The target was a recombinase family protein from Paenibacillus: MSDKEAVIYCRVGREEQLMDKEAIIYCRTATTEQDINAQLELCKKHANEQGYTIENVFWDHGVSTNADRPKFDDLRKFMDGNPNGTLIVSSYDRLHRDSISMYNFIQFAKGANYNVVSASNNDSSLKELELICGIDKMVKEQEASE

The starting antibody Fv, numbered sequentially along each chain, was: VH: QVQLQESGPGLVKPSETLSLTCTVSGFLVSGYSWHWVRQAPGKGLEWLGVIYSSGETDYNTPFTSRLTISVDTSKNQFSLKLSSVTAADTAVYYCARNLGRSDNHWGQGTLVTVSS VL: EIVLTQSPDFQSVTPKEKVTITCRASQSIHKVLHWYQQKPDQSPKLLIKHASILESGIPSRFSGSGSGTDFTLTINSLEAEDAATYYCQQNLGGLATFGQGTKLEIK

Here is the predicted structure of the unmutated complex.
């Protein structure tokens, strides 16, 4: 079996572990530590209600999406080396508010075989968000080429 | 079946660089995280760092200035270099796949002695 | 950063008895804690992940519990083959640490 076939086979084999239903959590606030604890508890509650075991937690205190986010960088590294999982956030805007960045993150998560879930009942589906962000990305790219 | 094998010199002089390679068979290094862990004689396990499939790394804080972990996907290997060693760096060095996950695997370990 | 303290450091136990090993974290690590067994002259082996999930092929006499800062590994009805050193390990936020280890001897 070639190396390319072995890589594909290993990725399929990881799906057999979905019975454990493991999730990781990312939290971010631009403000106080109290806000981040509230986000974490919402994510934990959602995980418990849906039967997820929490595999890991990442958090950035008092950091906007446009600043350096060391724990978001750690999250991305973790997902890359530990694929086939679920990422829970309190709302999708904890990841990115910028449409291009959010679209790129959604594509990254697909490549790592991650389901990205919001604990907020007010968020659109990830599929709808992907569509909206993708359209915004295309528009911005067209404007730049002009 | 995944197998990991550490290799490198068993004796290193103080102030020199300790260099080890982990050869992975049965799976490609891509798609996993790869760790180095050491164990001084009679002591506990000490995590050194990790390299991800992207080539990015995270190092345990005491080692950030001395430790380099790298990956060579063409050889299906990853490596450790620890500079400026002292007797305190004498240990059995293990390579491992994914800590805290069901696909965790460890090499057999290799003793590296730092002595003049 | 995050320190894991195991208790006891060493325990000599009679076969068939129940053994309890504790691990305390210096700050909350939720359930991001794993247990490893290392038999003499062997590499570590993952027993329990995420505080309480028993790995495939590990005997049911092993169990784990805890959350936050206090964690327990329990061995019901100890077997002679369980003589080993046991380590807890956390990787909250991606950076890992190990406890100092607990050595179990039979008799």
């Amino acid at each position: 079996m070639s190396d390319k076939e072995a890589v594909i086979y290993c990725r399929v084999g990881r799906e057999e572990q979905l019975m454990d239903k493991e999730a990781i959590i990312y939290c971010r606030t631009a403000t106080t530590e109290q806000d981040i604890n509230a986000q974490l508890e919402l994510c934990k509650k959602h995980a418990n209600e849906q039967g997820y075991t929490i595999e890991n937690v990442f958090w950035d205190h008092g950091v906007s999406t446009n600043a350096d986010r060391p724990k978001f960088d750690d999250l991305r590294k973790f997902m890359d080396g530990n694929p086939n999982g679920t990422l829970i956030v309190s709302s999708y805007d904890r990841l990115h508010r910028d449409s291009i960045s959010m679209y790129n993150f959604i594509q990254f998560a697909k490549g790592a075989n991650y389901n990205v879930v919001s604990a907020s009942n007010n968020d659109s589906s990830l599929k709808e968000l992907e569509l909206i962000c993708g359209i915004d990305k295309m528009v911005k790219e067209q404007e730049a080429s002009e | 079946q995944v197998q990991l094998q550490e290799s490198g010199p068993g004796l290193v002089k103080p102030s020199e660089t300790l260099s080890l390679t982990c050869t992975v068979s049965g799976f490609l290094v891509s798609g996993y995280s790869w760790h180095w862990v050491r164990q001084a004689p009679g002591k506990g396990l000490e995590w050194l760092g990790v390299i991800y499939s992207s080539g990015e790394t995270d190092y345990n804080t005491p080692f950030t200035s001395r430790l380099t972990i790298s990956v060579d996907t063409s050889k299906n290997q990853f490596s450790l270099k620890l500079s400026s060693v002292t007797a305190a760096d004498t240990a059995v060095y293990y390579c491992a796949r994914n800590l805290g996950r069901s696909d965790n695997h460890w090499g057999q370990g290799t003793l590296v002695t730092v002595s003049s | 950063e995050i320190v894991l303290t195991q208790s006891p450091d060493f325990q000599s136990v009679t076969p068939k008895e129940k053994v309890t090993i504790t691990c305390r974290a210096s700050q909350s690590i939720h359930k991001v804690l794993h247990w490893y067994q290392q038999k003499p002259d062997q590499s570590p082996k993952l027993l329990i992940k995420h505080a309480s999930i028993l790995e495939s092929g590990i005997p049911s006499r092993f169990s784990g519990s805890g959350s936050g800062t206090d964690f327990t590994l329990t061995i019901n009805s100890l077997e002679a083959e369980d003589a080993a050193t046991y380590y807890c390990q956390q990787n909250l936020g991606g950076l890992a640490t190990f406890g100092q280890g607990t050595k179990l001897e039979i008799k």

Every structure and outcome here was computed, and none was measured in a lab.

## Mutant 1: heavy-chain 33

We began in CDR-H1 with heavy-chain Ser33 to Gly, which left the binder predicted to be about as sticky as before. Serine had rested against target Gly81 and made a backbone-to-backbone hydrogen bond with it. Glycine gave up the packing but kept the bond, which needed no side chain. The starting design remained the parent sequence, our best so far.

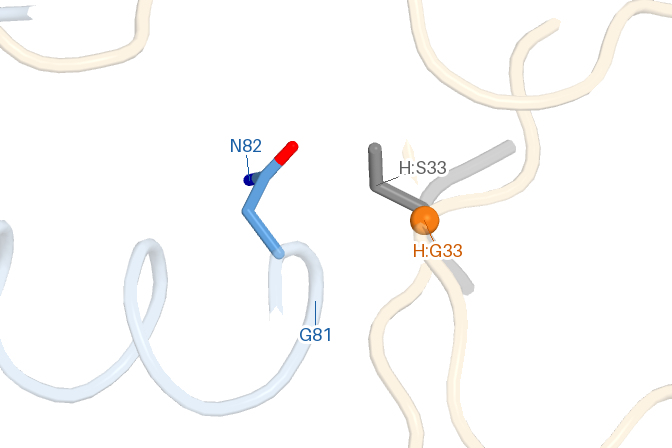
Heavy-chain Ser33 to Gly, with the old side chain in gray, the new residue in orange, and target Gly81 and Asn82 in blue. Each close-up shows one of several predicted models, with close polar atoms joined by dashes; the text goes by what most predictions agree on, which may be fewer bonds.

## Mutant 2: heavy-chain 102

For heavy-chain Ser102 to Asp, predicted binding came out roughly level with the parent sequence. This CDR-H3 serine had only grazed target Gln17, and aspartate found no lasting partner, so there was apparently little to lose or gain. The edit was dropped.

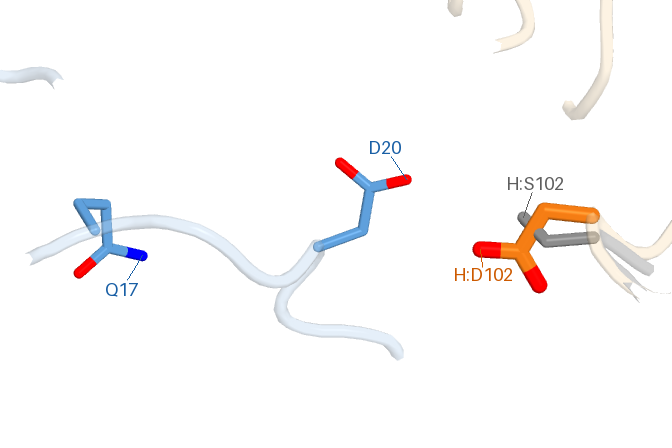
Heavy-chain Ser102 to Asp, with target Gln17 and Asp20.

## Mutant 3: heavy-chain 31 and 56

Turning to heavy-chain Gly31 to Lys with heavy-chain Glu56 to Asp, the computed verdict on binding was unfavorable. Position 31 merely brushed the target either way. In CDR-H2, the shorter aspartate still lay against target Lys77 but lost glutamate's salt bridge to target Arg76, and hydrogen bonds disappeared elsewhere. Reach may have mattered, though neither edit was tested alone.

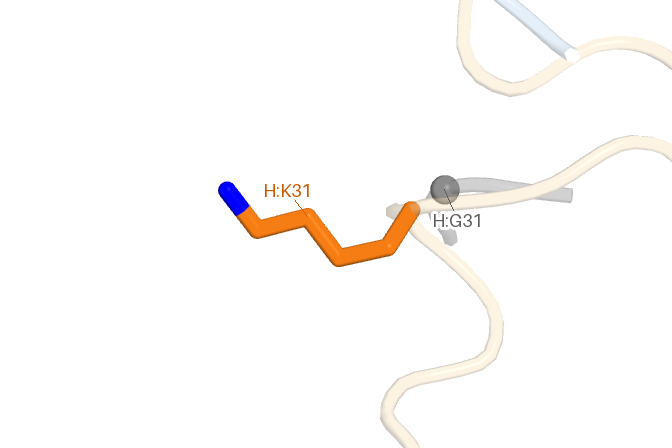
Heavy-chain Gly31 to Lys, with no target residue near enough to draw.

## Mutant 4: heavy-chain 56 and 102

According to the model, heavy-chain Glu56 to Asp with heavy-chain Ser102 to Ala likely diminished binding severely. Glutamate had engaged target Arg76 and Lys77, but this mutant could not be placed reliably, leaving no new contacts to read. Appearing in both losing pairs made Asp56 a suspect, without proving the case.

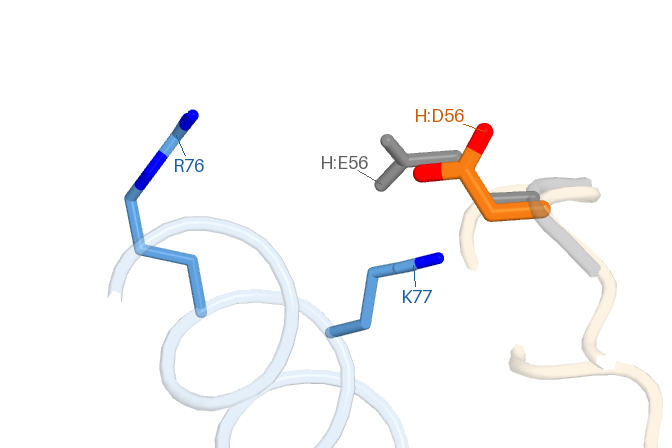
Heavy-chain Glu56 to Asp, with target Arg76 and Lys77.

## Mutant 5: light-chain 32

With light-chain Val32 to Thr, the direction of predicted binding was steeply downward. This CDR-L1 valine had sat against target Asn56, and with threonine no dependable complex emerged. The two side chains have nearly the same shape, so perhaps the cost lay in burying a hydroxyl without a partner.

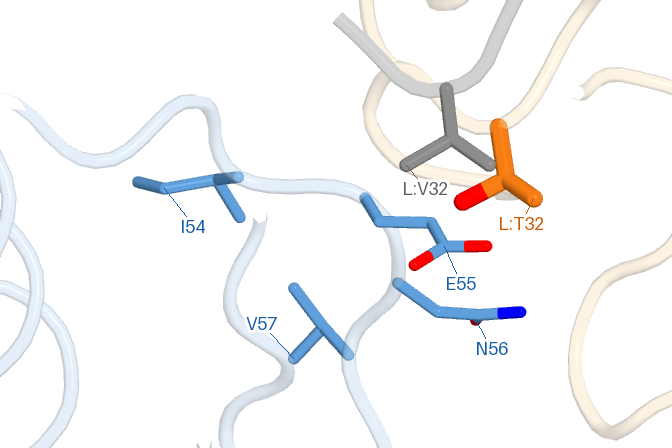
Light-chain Val32 to Thr, with target Ile54, Glu55, Asn56 and Val57.

## Mutant 6: heavy-chain 53

Heavy-chain Ser53 to Ile rendered the modelled binder far less sticky. From CDR-H2, serine had hydrogen-bonded to both the side chain and the backbone of target Asp80. The mutant's placement was uncertain, but a bulky hydrocarbon with no hydroxyl presumably made a poor neighbor for that carboxylate.

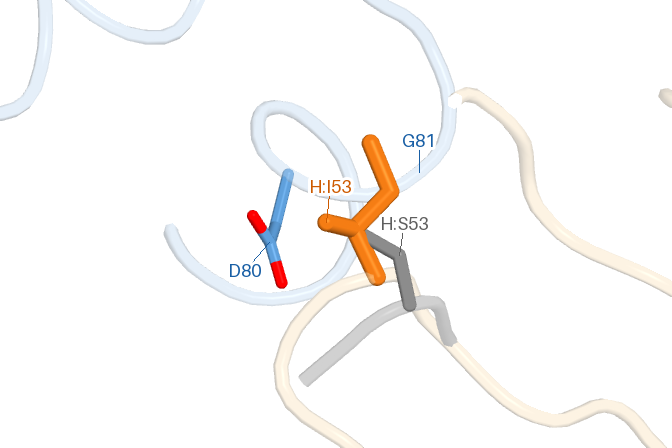
Heavy-chain Ser53 to Ile, with target Asp80 and Gly81.

## Mutant 7: heavy-chain 103 and light-chain 93

For heavy-chain Asp103 to Glu with light-chain Gly93 to Asn, the result was a loss in predicted binding. Asparagine kept glycine's backbone bonds to target Asn56 and Val57, and added packing against target Phe58, Trp59 and Lys71. Meanwhile, the longer Glu103 brought its negative charge near target Glu16, where aspartate had made no stable contact. Repulsion was a plausible cause, but the edits were not separated.

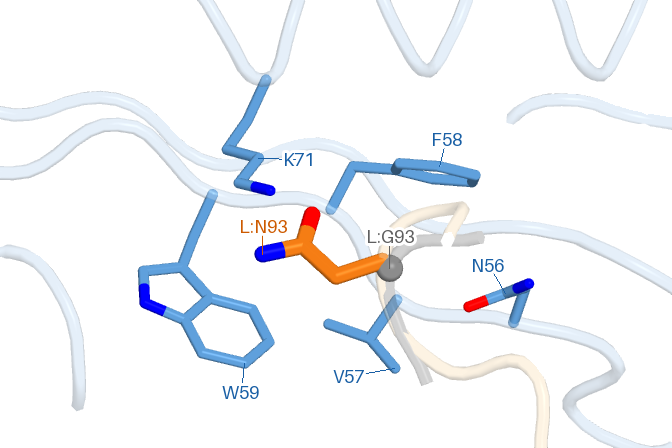
Light-chain Gly93 to Asn, with target Asn56, Val57, Phe58, Trp59 and Lys71.

## Mutant 8: light-chain 30

Looking at light-chain His30 to Glu, the computed binding verdict was neutral. Histidine had hydrogen-bonded to target Lys44 and leaned on both it and target Val57. Glutamate exchanged all that for a salt bridge to the lysine, while some backbone bonds vanished elsewhere. It seemed an even trade, and the starting design was still the parent sequence.

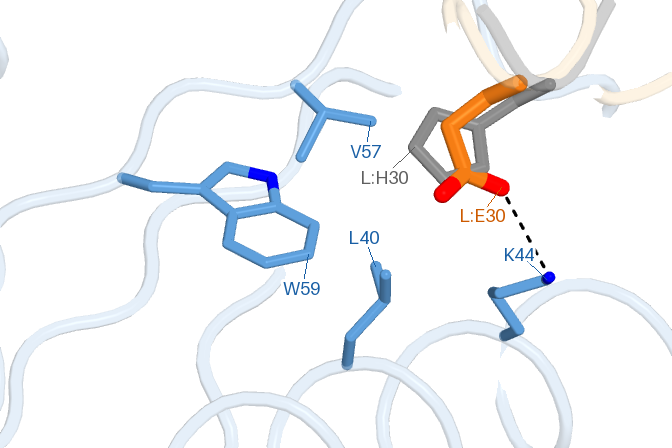
Light-chain His30 to Glu, with target Leu40, Lys44, Val57 and Trp59.

## Mutant 9: heavy-chain 31 and 98

From what the model said, heavy-chain Gly31 to Lys with heavy-chain Asn98 to Gly likely enhanced binding. Lysine, like glycine, only skimmed target Asp80, Gly81 and Pro83, while position 98 lost its faint contact with target Gly81 and Asn82.

The binder also shifted. Heavy-chain Tyr32 settled against target Pro83 and heavy-chain Ser53 against target Asp80, although some hydrogen bonds and the salt bridge to target Arg76 were lost. Removing the asparagine side chain may have allowed the move, but the credit belonged to the pair. Both edits entered the parent sequence.

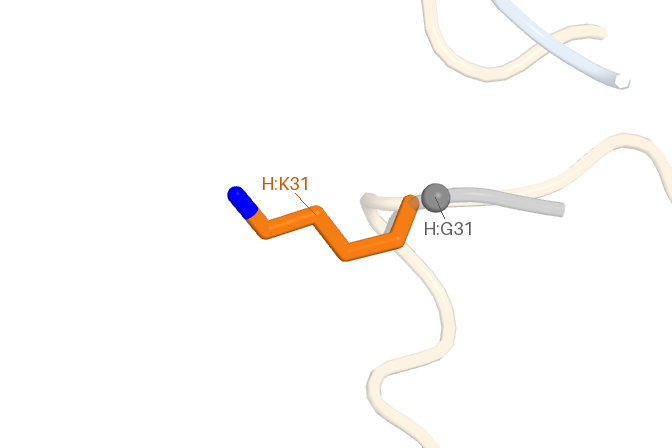
Heavy-chain Gly31 to Lys, with no target residue within drawing range.

## Mutant 10: light-chain 94

Light-chain Gly94 to Met moved predicted binding in no clear direction. Glycine had hardly reached the target, whereas methionine stretched from CDR-L3 across target Phe58, Asp74, Lys77 and Phe78. Light-chain Val32, however, came away from target Asn56, possibly offsetting the added packing. The edit was not kept.

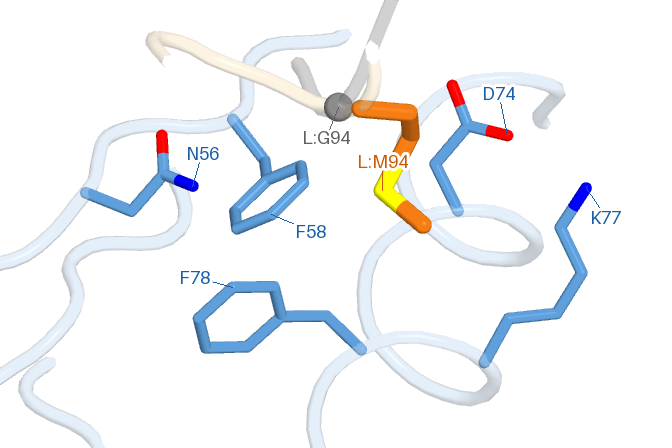
Light-chain Gly94 to Met, with target Asn56, Phe58, Asp74, Lys77 and Phe78.

## Mutant 11: light-chain 92 and 93

Light-chain Leu92 to Val with light-chain Gly93 to Ala made the binder much less sticky in the prediction. Leucine had covered target Val57 and Trp59, and glycine's backbone had bonded to target Asn56. The mutant gave no trustworthy arrangement to inspect. The shorter, beta-branched valine might have fitted poorly, but either edit could have disturbed the loop.

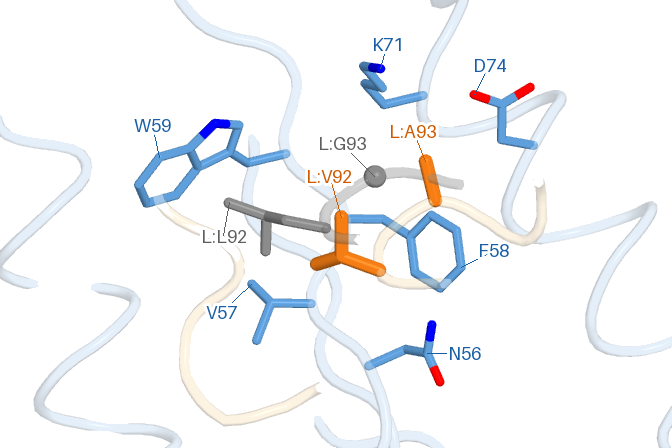
Light-chain Leu92 to Val and Gly93 to Ala, with target Asn56 through Trp59, Lys71 and Asp74.

## Mutant 12: light-chain 93

For light-chain Gly93 to Phe, computed binding showed a gain over the parent sequence. The backbone bond to target Asn56 survived, and the new ring lay against target Val57, Phe58, Trp59 and Lys71. Light-chain His50 also gained contact with target Thr53.

An aromatic ring probably suited this largely hydrophobic patch. So the position did have room for a side chain, and you'll recall that asparagine and alanine had each arrived with a second edit. Phe93 was carried forward.

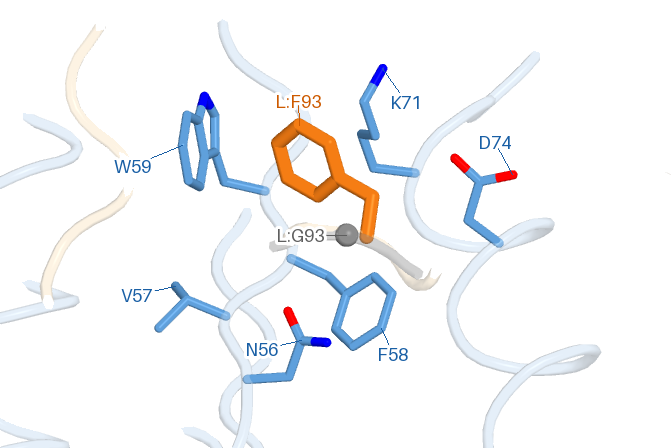
Light-chain Gly93 to Phe, with target Asn56 through Trp59, Lys71 and Asp74.

## Mutant 13: heavy-chain 33

On heavy-chain Ser33 to His, the predicted binding verdict was strongly unfavorable. Serine had been tucked against target Gly81, hydrogen-bonding through both backbone and hydroxyl. With histidine, the model could not settle on a complex. The ring was probably too large for so close an approach.

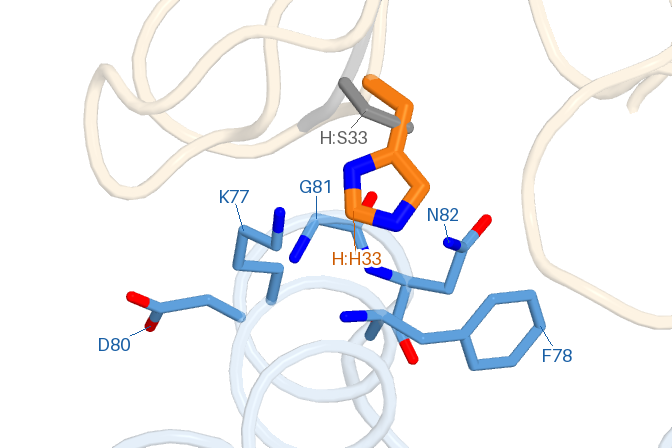
Heavy-chain Ser33 to His, laid onto the earlier design's pose, with target Lys77, Phe78, Asp80, Gly81 and Asn82.

## Mutant 14: heavy-chain 33

Heavy-chain Ser33 to Gly, made in the current parent sequence, likely enhanced binding by the model's account. Glycine retained only the backbone bond to target Gly81, but heavy-chain Tyr32 and Tyr52 closed around that residue, and heavy-chain Ser53 gained a backbone bond to target Asp80. Heavy-chain Asp58 no longer crowded the like-charged target Asp74, while light-chain Leu92 lost touch with target Trp59.

Remember that this same edit had been neutral in the starting design. The intervening edits presumably let the loops use the vacated space. Gly33 joined the parent sequence.

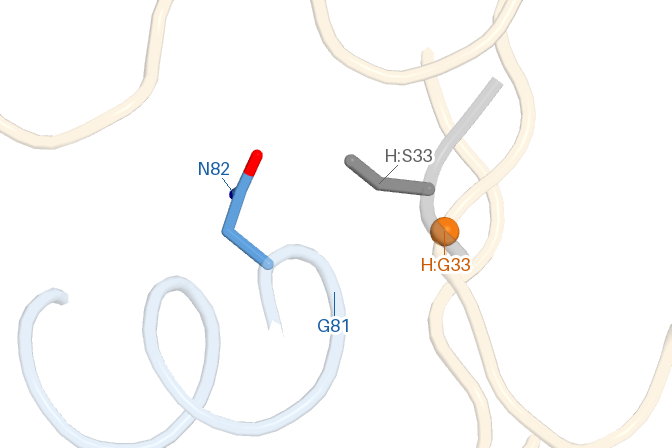
Heavy-chain Ser33 to Gly, with target Gly81 and Asn82.

## Mutant 15: light-chain 53

With light-chain Ile53 to Gln, expected binding stayed essentially flat. In CDR-L2, glutamine preserved isoleucine's packing against target Thr53 and added a hydrogen bond to it. Light-chain His30 lost its bond to target Lys44, which may have balanced the account. The parent sequence kept isoleucine.

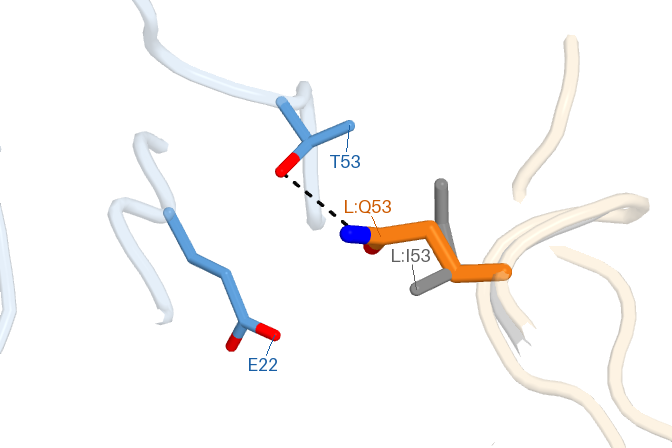
Light-chain Ile53 to Gln, with target Glu22 and Thr53.

## Mutant 16: heavy-chain 54

Heavy-chain Ser54 to Lys left the modelled binder about as sticky as the parent sequence. Lysine maintained the backbone bond to target Asp80 and added packing and a salt bridge there. The cost of desolvating and ordering a flexible, charged side chain may have cancelled the benefit. Serine stayed.

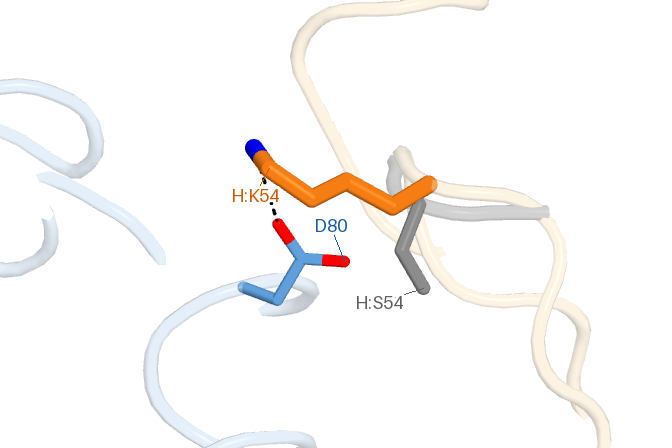
Heavy-chain Ser54 to Lys, with target Asp80.

## What the predictions favored

The best design carried heavy-chain Gly31 to Lys, Ser33 to Gly and Asn98 to Gly, plus light-chain Gly93 to Phe. Its predicted binding was far better than the starting design's, and its interface was confidently modelled.

Its sequence was: VH: QVQLQESGPGLVKPSETLSLTCTVSGFLVSKYGWHWVRQAPGKGLEWLGVIYSSGETDYNTPFTSRLTISVDTSKNQFSLKLSSVTAADTAVYYCARGLGRSDNHWGQGTLVTVSS VL: EIVLTQSPDFQSVTPKEKVTITCRASQSIHKVLHWYQQKPDQSPKLLIKHASILESGIPSRFSGSGSGTDFTLTINSLEAEDAATYYCQQNLFGLATFGQGTKLEIK

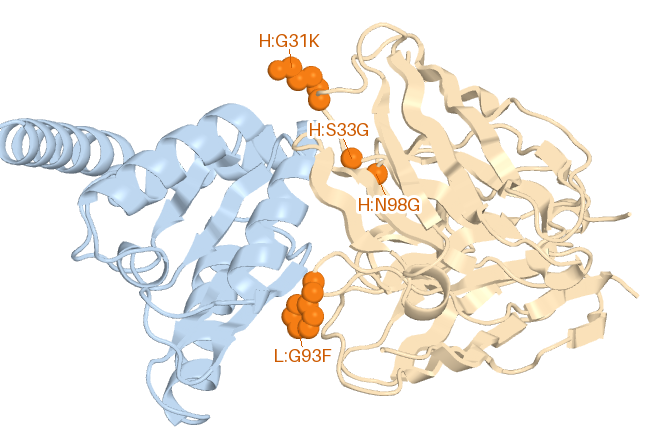
The whole final complex, with the target in pale blue, the binder in pale orange, and side chains differing from the start as orange spheres.

So what did this target want? Along its strand from Asn56 to Trp59, the predictions favored hydrophobic light-chain side chains: an aromatic ring at 93, valine at 32 and, less certainly, leucine at 92. The backbones of light-chain 91 and 93 held target Asn56.

Around target Asp80 and Gly81, they favored small heavy-chain residues: glycine at 33, once Lys31, Gly98 and light-chain Phe93 were present, and a hydrogen-bonding serine at heavy-chain 53. Heavy-chain Tyr32 and Tyr52 supplied the packing.

Complementary charges completed the modelled interface. Heavy-chain Glu56, Asp58 and Arg101 met target Arg76, Lys77 and Glu55, respectively, and light-chain Lys49 met target Asp20 and Glu22.

The predictions argued against bulk at heavy-chain 33 or 53 and a hydroxyl at light-chain 32. More tentatively, since the evidence came from paired edits, they disfavored shortening heavy-chain Glu56 or lengthening heavy-chain Asp103. And an extra salt bridge, hydrogen bond or patch of packing did not guarantee better predicted binding, because each edit had to suit the rest of the interface.